The binder covered a surface of iron-sulfur cluster assembly protein 2 made of several strands, their connecting loops and parts of nearby helices. Structures and binding effects alike were predicted by a model, and none should be taken as an experimental result.

Target sequence: MMMLRQTSRKAYLGLQASPLGLGRRLYHENVIDHFENPRNVGSFNRNDPNVGTGLVGAPACGDLMSLQIKVDDSGQIIDTRFKTFGCGSAIASSSVASEWIKGKTLDEVMTIKNAEIAKHLRLPPVKLHCSMLAEDAIKSAVRDYKEKQAKTNAAAAEETVKA

Starting binder: PIVIKDEEQLLKVLEMIFENLLKKLSGNKEEIIKRIERGYKMFSDSDEDKIVQKYFKKKLEKVEKQ

Co-folded model of the target and the binder:
């Protein structure tokens, strides 16, 4: 019975480097939904001063994630974009993170923990690193935004003096 | 995890990621191709995505010729 069930999930069998693809049948419907219908895929212009970009890689996991935040004048994240190379859990974690941070302030998004993402997706223990990468991408995007604000203010001051 | 700040770091990380993918999916050409094609489609918007796409296209051609 178990071997037949593993074989019947052929669409995901190769992701485990095995025809049997044992990990696929443990995925929660939320993982499948976010993998097949990922939210907020795409990019903003990274040179936009209101956009923070977090580009992170986890080579041991085989994952690369780009997460971008667009921040308004009040300090709230008004929109997000993500792109991820990785397994289904990595894409699903990125998709969930991109949705959950919308409408939050920079301080509020720093409180989102990988454990909350992993719980929502019911990730097996071997896939918990996927939710950790999403948390790291958020932090990197916030840091990039803050650095860009500092540079934008400096550039604006120079332009004002020249003009 | 590695925070990527420039093209040199991006290429280094991509090579490490792809080496890991080949080890984990060893001999499963179809799944390696599917993973690369998904990445190619997803990384299709920005200037840094062009670097990623060029990398994936090169690897896809190599895998398909095996």
């Amino acid at each position: 019975m178990m071997m037949l069930r593993q074989t019947s999930r052929k669409a995901y069998l190769g992701l485990q480097a095995s025809p049997l693809g044992l990990g696929r049948r443990l995925y929660h419907e939320n993982v499948i939904d976010h993998f097949e219908n990922p939210r907020n895929v795409g990019s903003f212009n990274r040179n936009d001063p209101n956009v923070g970009t977090g580009l992170v890689g986890a080579p041991a996991c085989g994952d690369l994630m780009s997460l971008q935040i667009k921040v308004d004048d009040s300090g709230q994240i008004i929109d997000t974009r993500f792109k991820t190379f990785g397994c289904g859990s990595a894409i699903a974690s990125s998709s969930v993170a991109s949705e959950w941070i919308k409408g939050k302030t920079l301080d509020e998004v720093m409180t989102i923990k990988n454990a909350e993402i992993a719980k929502h997706l019911r990730l097996p223990p071997v896939k918990l690193h996927c939710s950790m990468l999403a948390e790291d991408a958020i932090k990197s995007a916030v840091r990039d935004y803050k650095e860009k604000q500092a540079k934008t203010n400096a550039a604006a001051a120079e332009e004002t003096v020249k003009a | 995890p590695i925070v990527i700040k420039d093209e040199e770091q991006l290429l280094k990380v991509l090579e490490m990621i792809f080496e890991n993918l080949l080890k984990k999916l060893s001999g499963n050409k179809e799944e390696i191709i599917k993973r690369i094609e998904r990445g190619y489609k997803m990384f299709s918007d920005s200037d840094e995505d062009k670097i990623v796409q060029k990398y994936f296209k090169k690897k896809l051609e190599k895998v398909e010729k095996q």

The three-helix minibinder laid its N-terminal segment along target L55 and G57, its first helix against the loop around target P59, and its second helix across target K83 to G86. Every substitution below was made in the binder. Each round was built on and compared with the reference, the best design so far.

## Round 1

V13->Y enlarged a side chain that grazed target G57 and P59. D45->E altered a hydrogen-bond partner of target S43, and E48->D shortened a salt-bridge partner of target R46.

The variant was inferior by the score. Y13 formed hydrogen bonds to the backbone of target A58 and D63, but the binder shifted, E45 lost contact and D48 lacked the salt bridge. Accommodating the ring may have cost more than it gained.

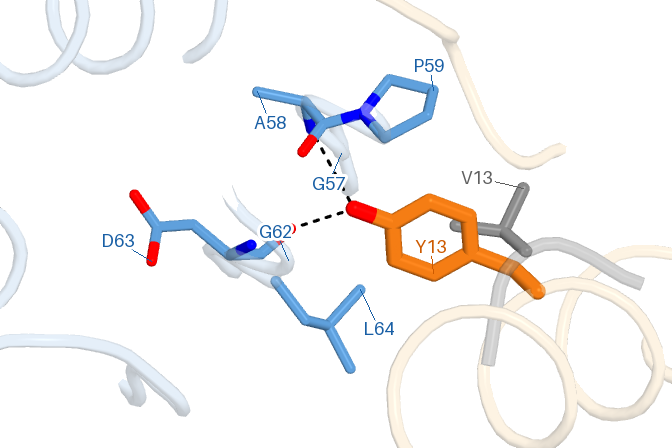
V13->Y beside target G57 to P59 and G62 to L64, with the old side chain gray, the new one orange and target residues blue. The close-ups each come from a single predicted structure, whose polar contacts are dashed; a bond that most other predictions lack is treated as absent in the text.

## Round 2

F43->W enlarged a ring resting against target L64 and K83 to F85. R35->L replaced a residue lying over target F85 and G86, while L25->V lay outside the interface.

Predicted affinity was lower. W43 reached target L55 and S66 but left F85, which L35 only brushed. Poorer coverage of that hydrophobic ring was a plausible cause.

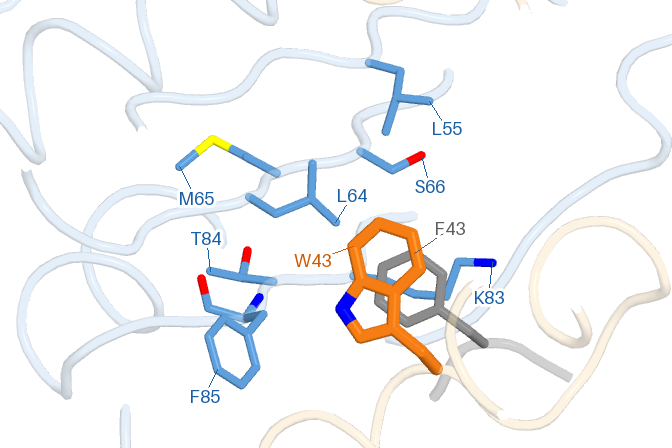
F43->W among target L55, L64 to S66 and K83 to F85.

## Round 3

F43->L removed the same aromatic ring, E48->D again shortened the partner of target R46, and E31->L changed a residue without target contacts.

This was a much poorer predicted binder. D48 kept the salt bridge, but the binder moved and L43 retained only target F85. Leucine probably covered the strand surface less well than phenylalanine.

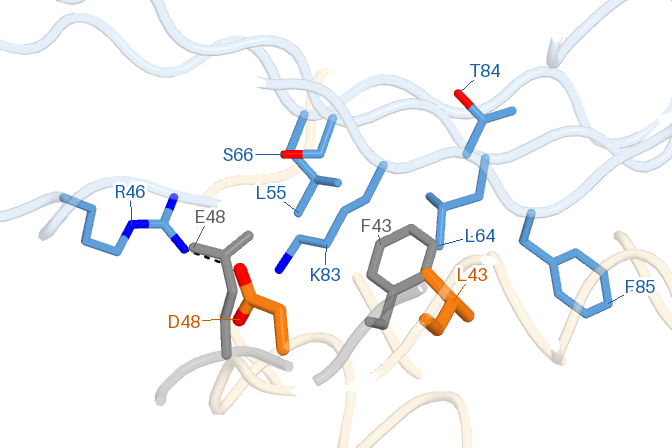
F43->L and E48->D with target R46, L64 and K83 to F85.

## Round 4

I4->L altered a residue paired with target L55, L10->Y one touching target L64, and K24->I one hydrogen-bonded to the backbone of target A60. F43->G removed the ring over target K83 to F85.

The combination was computed to be strongly unfavorable, and the binder could not be placed reliably. Glycine offers no side-chain packing and tends to weaken helices, but the other substitutions may have contributed.

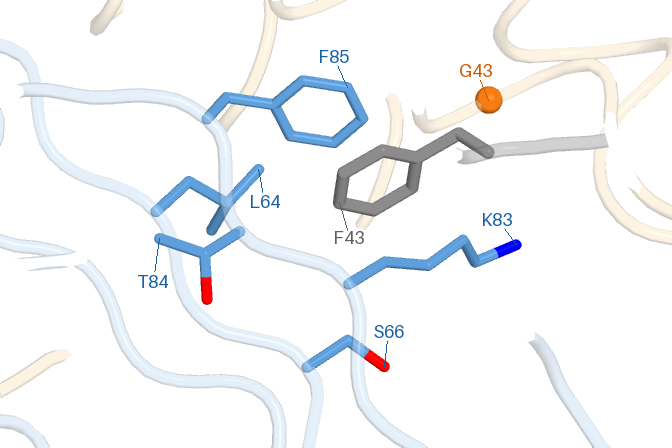
F43->G near target L64, S66 and K83 to F85.

## Round 5

D45->K reversed the charge of the residue bonded to target S43. F56->L reduced a side chain touching target F85, and N28->S changed a loop away from the target.

The set was predicted to be neutral, so the reference stayed. L56 still met target F85, whereas K45 made no lasting contact. The bonds to target S43 seemed dispensable, unless new packing by binder R38 and M42 compensated.

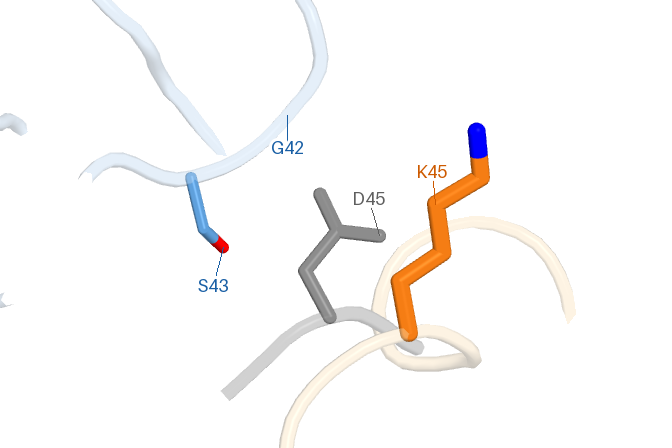
D45->K beside target G42 and S43.

## Round 6

P1->E changed the residue against target D136, and L10->Q the one against target L64. R35->A shortened the side chain over target F85 and G86, while E48->Q neutralized the partner of target R46.

Predicted affinity fell sharply. Q48 found backbone hydrogen bonds at target F44 and R46, and Q10 met target L55. However, A35 scarcely reached target F85, and E1 sat near the like charge of target D136. Repulsion and lost packing probably outweighed the new bonds.

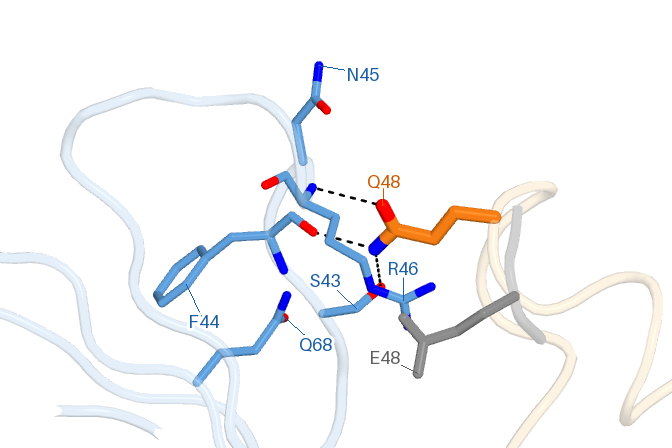
E48->Q near target S43 to R46, with the old binder overlaid on the new pose.

## Round 7

N20->Q lengthened a residue hydrogen-bonded to the backbone of target A60. G39->A added a methyl group at the fringe of target F85, and V52->E put a charge at a position without target contacts.

The variant was superior by the score and became the reference, carrying all three substitutions forward. A39 nestled against target F85, as did binder I36, and E52 formed a salt bridge with target R46. Q20 only skimmed target P59, and binder F43 left target L64 and F85. Alanine's small hydrophobic surface and helix preference may have helped, as may the new charge pair.

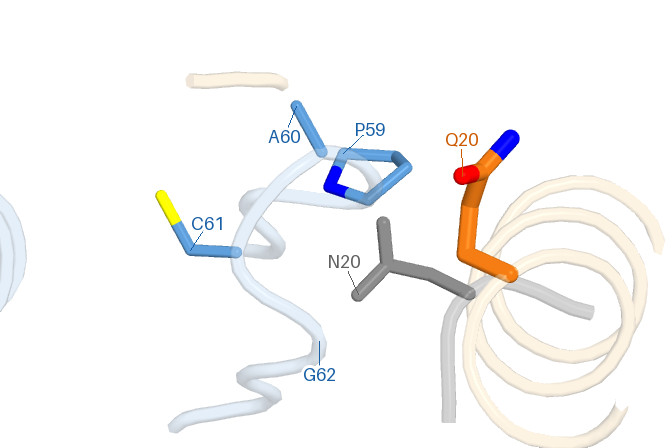
N20->Q beside target P59 to G62.

## Round 8

R38->F replaced a residue touching target P19, F35 and I91, and M42->A one spanning target V41, F82 to T84 and I91. E48->D shortened a contact with target N45 and R46, while K41->A lay off the interface.

The set was predicted to be highly deleterious. The binder shifted, F38 and A42 met target Y12, and D48 lost contact. The long, flexible arginine and methionine had probably helped seat the second helix.

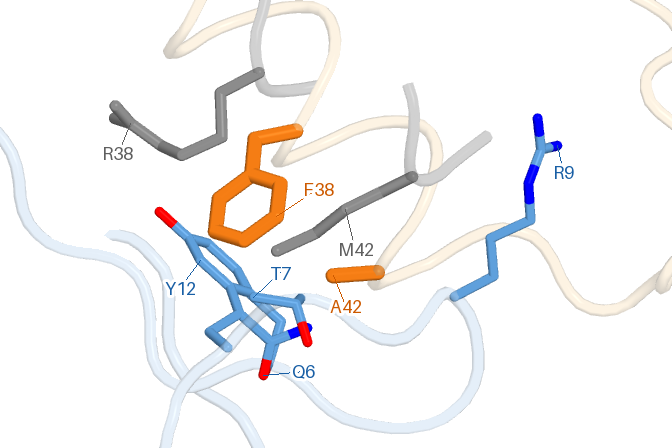
R38->F and M42->A near target Q6, T7, R9 and Y12, with the old binder overlaid on the new pose.

## Round 9

I2->R changed a residue that paired with the backbone of target G57 and touched target P59. R38->V shortened the side chain reaching target P19, F35 and I91, and A39->T enlarged the one against target F85.

The design was far inferior by the score. R2 kept the backbone bond but left target P59, and V38 lost contact. T39 still touched target F85, although binder F18, L21 and R35 no longer did. Lost packing was the likely cost.

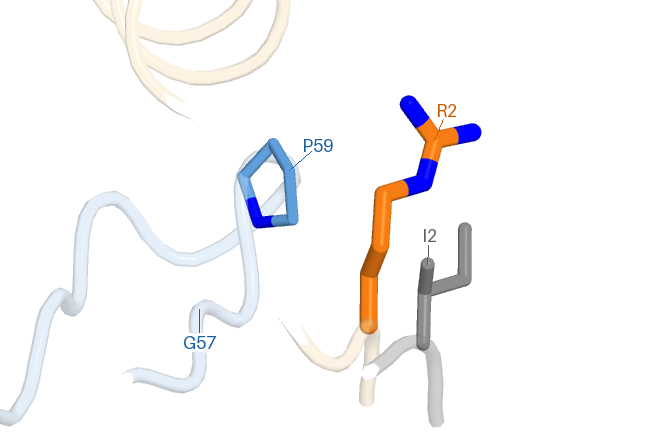
I2->R beside target G57 and P59.

## Round 10

I4->L revisited the partner of target L55, and F43->Y added a hydroxyl to the ring on target K83 and T84. K5->E and E31->T changed residues that grazed target E147 and P19, respectively.

A much lower affinity was predicted. L4 kept its contacts and E5 gained a salt bridge with target R143, but Y43 retained only target K83 and binder I36 left target F85. These modest changes did not clearly explain so large a drop.

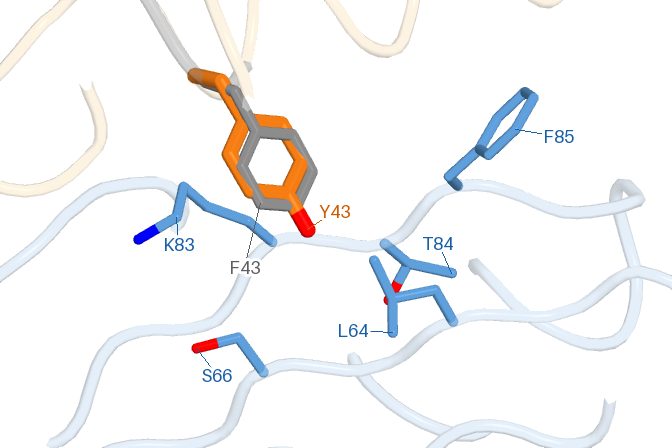
F43->Y near target L64, S66 and K83 to F85.

## Round 11

I17->F enlarged a residue among target P59, G62, L64 and F85. I2->H changed the partner of target G57 and P59, S46->M a faint contact with target S43 and K83, and E52->W the salt-bridge partner of target R46.

Together they were computed to be very unfavorable. H2 kept its contacts, but the binder moved, F17 left target P59 and F85, and neither M46 nor W52 engaged the target. The ring at 17 may have been too bulky.

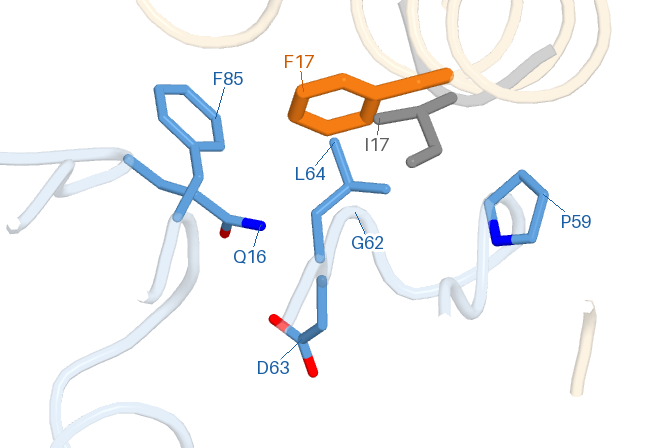
I17->F among target P59, G62 to L64 and F85.

## Round 12

I2->V trimmed the residue at target G57 and P59. F43->H made the ring on target K83 and T84 more polar, and K41->G changed a helical position without target contacts.

The result was a poorer predicted binder. V2 preserved its contacts, but H43 lost target T84, and binder R35 and I36 left target F85. Histidine may have packed less well, or glycine may have loosened the helix.

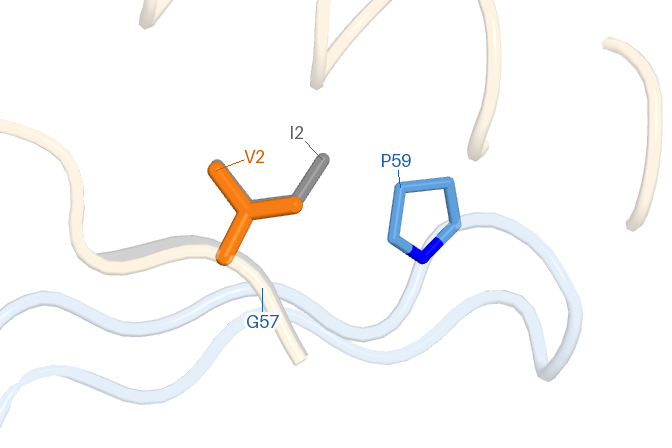
I2->V beside target G57 and P59.

## Round 13

R35->N shortened the residue along target F85 to C87, and E48->K reversed the charge beside target N45 and R46. F56->P replaced a contact with target F85 in the third helix.

These substitutions were predicted to be deleterious. The binder shifted, N35 bonded to the backbone of target L15 and Q16, and K48 and P56 lost contact. Lysine was probably ill suited to a neighboring arginine, and proline may have distorted the helix.

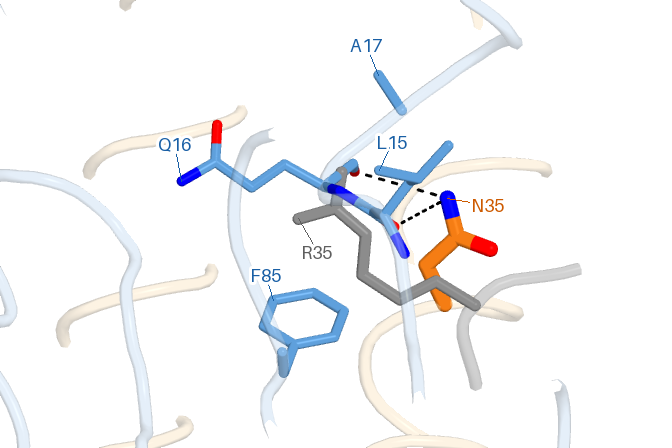
R35->N near target L15 to A17 and F85, with the old binder overlaid on the new pose.

## Round 14

I17->M changed the residue among target P59, G62, L64 and F85, and M42->H the one across target V41, F82 to T84 and I91. E31->R altered a marginal contact with target P19.

Predicted affinity was far lower. M17 kept its neighbors and added target D63, while H42 hydrogen-bonded to the backbone of target T84. Binder F18 and I36 left target F85, and placing polar histidine on a partly hydrophobic patch may also have been costly.

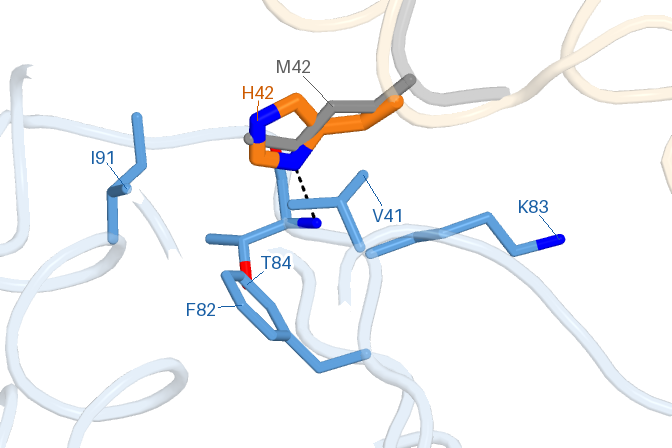
M42->H among target V41, F82 to T84 and I91.

## Round 15

I17->V trimmed the residue among target P59, G62, L64 and F85. L21->A and I36->L changed side chains touching target F85, and K24->E reversed a charge that no longer had a target partner.

The combination was computed to be favorable, and all four substitutions passed into the new reference. V17 met target G62, D63 and F85, and A21 still touched F85, while L36 and E24 made only glancing contacts. Binder Q20 settled against target P59, L10 against target L55, and V3 against target S140. Smaller side chains may have let the first helix sit closer, consistent with the losses in the rounds containing F17 and M17.

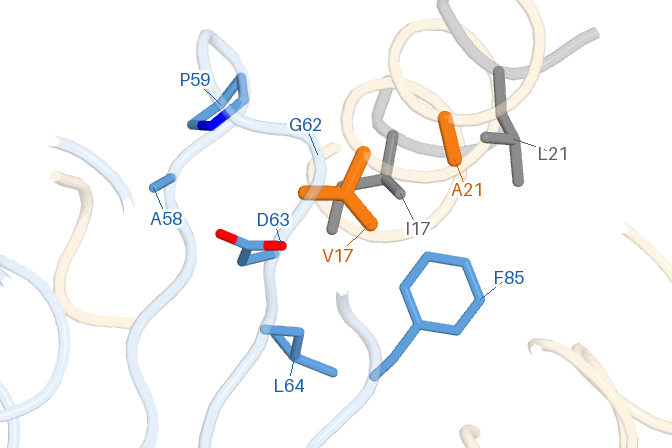
I17->V and L21->A near target A58, P59, G62 to L64 and F85.

## Round 16

F18->Y added a hydroxyl to a ring at the edge of target F85. E7->D and K62->E changed residues clear of the target.

Predicted affinity was essentially unchanged, and the reference was kept. Y18 remained marginal and the others made no contact, suggesting tolerant peripheral positions.

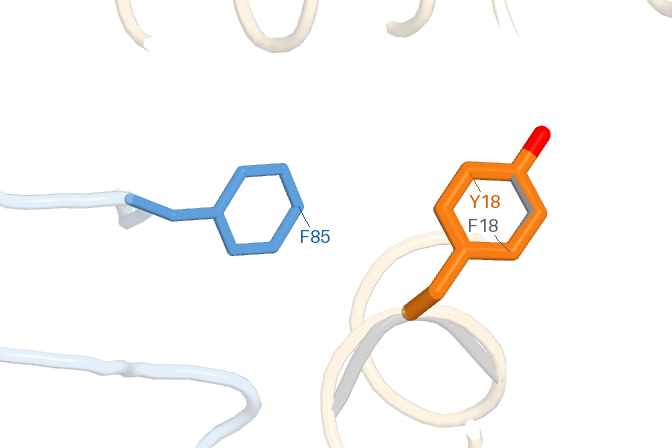
F18->Y beside target F85.

## Round 17

V13->A and L14->Q changed residues grazing target L64, with V13 also near target G57. K34->R replaced a hydrogen-bond partner of target S18, and R38->W the residue against target F35 and I91.

The variant proved inferior by the score. R34 touched target F35 and bonded to the backbone of target G86, a bond that binder R35 lost. W38 met target P38 and I91, while A13 and Q14 lost contact. The second helix may merely have traded contacts as the first lost hydrophobic support.

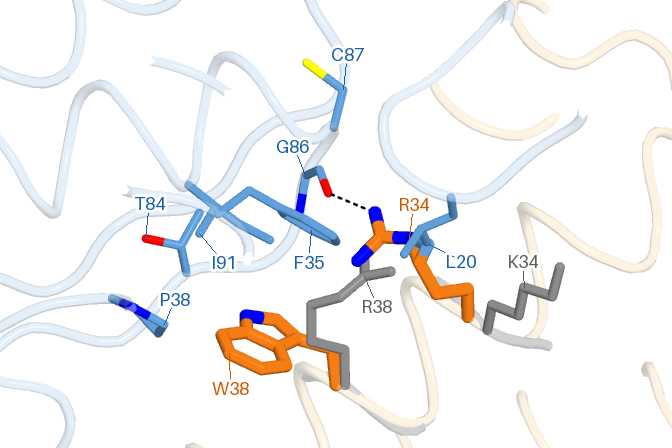
R38->W and K34->R among target F35, P38, G86, C87 and I91.

## Round 18

I2->F and M16->W enlarged residues flanking target P59. R35->I replaced the arginine along target F85 to C87, and R38->E the one against target F35 and I91.

This was a far poorer predicted binder, with no dependable placement on the target. Crowding around target P59 and the loss of both long arginines were possible causes.

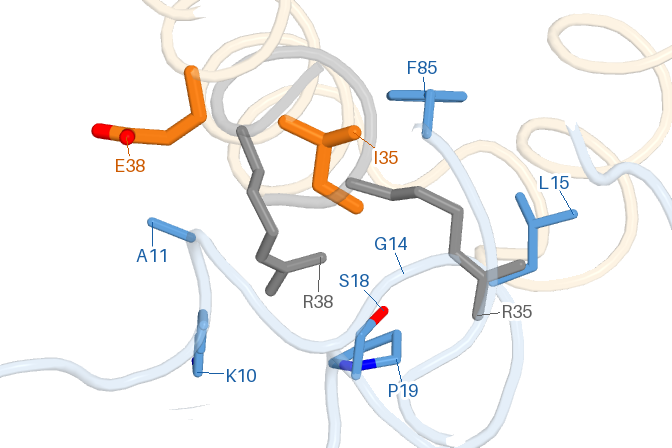
R35->I and R38->E near target S18, P19 and F85.

## What the target wants

The best design came from round 15 and had a confidently predicted interface. It carried I17->V, N20->Q, L21->A, K24->E, I36->L, G39->A and V52->E.

Final binder: PIVIKDEEQLLKVLEMVFEQALKELSGNKEEIIKRLERAYKMFSDSDEDKIEQKYFKKKLEKVEKQ

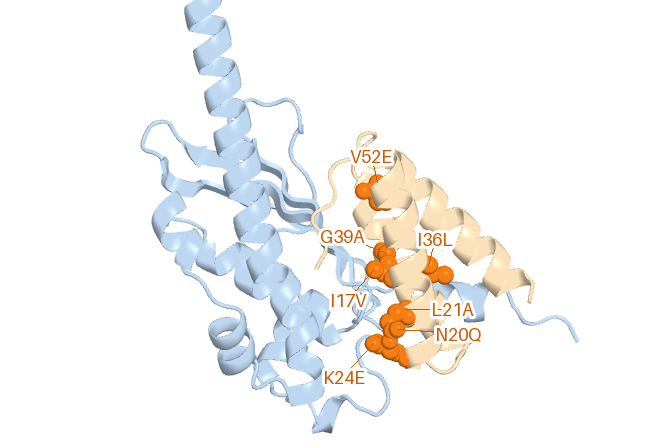
The final complex, with the target pale blue, the binder pale orange and side chains differing from the start as orange spheres.

Because substitutions were always tested in groups, individual preferences remained inferences. The predictions favored backbone pairing of binder I2 and I4 with target G57 and L55, with binder M16 and Q20 resting against the target P59 loop. Target F85 was best surrounded by small hydrophobic side chains at binder 17, 21 and 39, supported by a larger one at 56.

On the binder's second helix, they favored long arginines at 35 and 38, reaching target F85 to C87 and target F35 and I91, respectively. They also favored methionine at 42 and phenylalanine at 43 over target K83 and T84. Every round that replaced one of these four scored lower. Acidic binder E48 and D49 suited the basic patch of target R46 and K83, although the salt bridge from binder E52 did not persist.

The predictions argued against bulky rings at binder 13 and 17, negative charge near target D136, and glycine or proline within the helices. New hydrogen bonds and salt bridges generally did not rescue designs that had lost packing.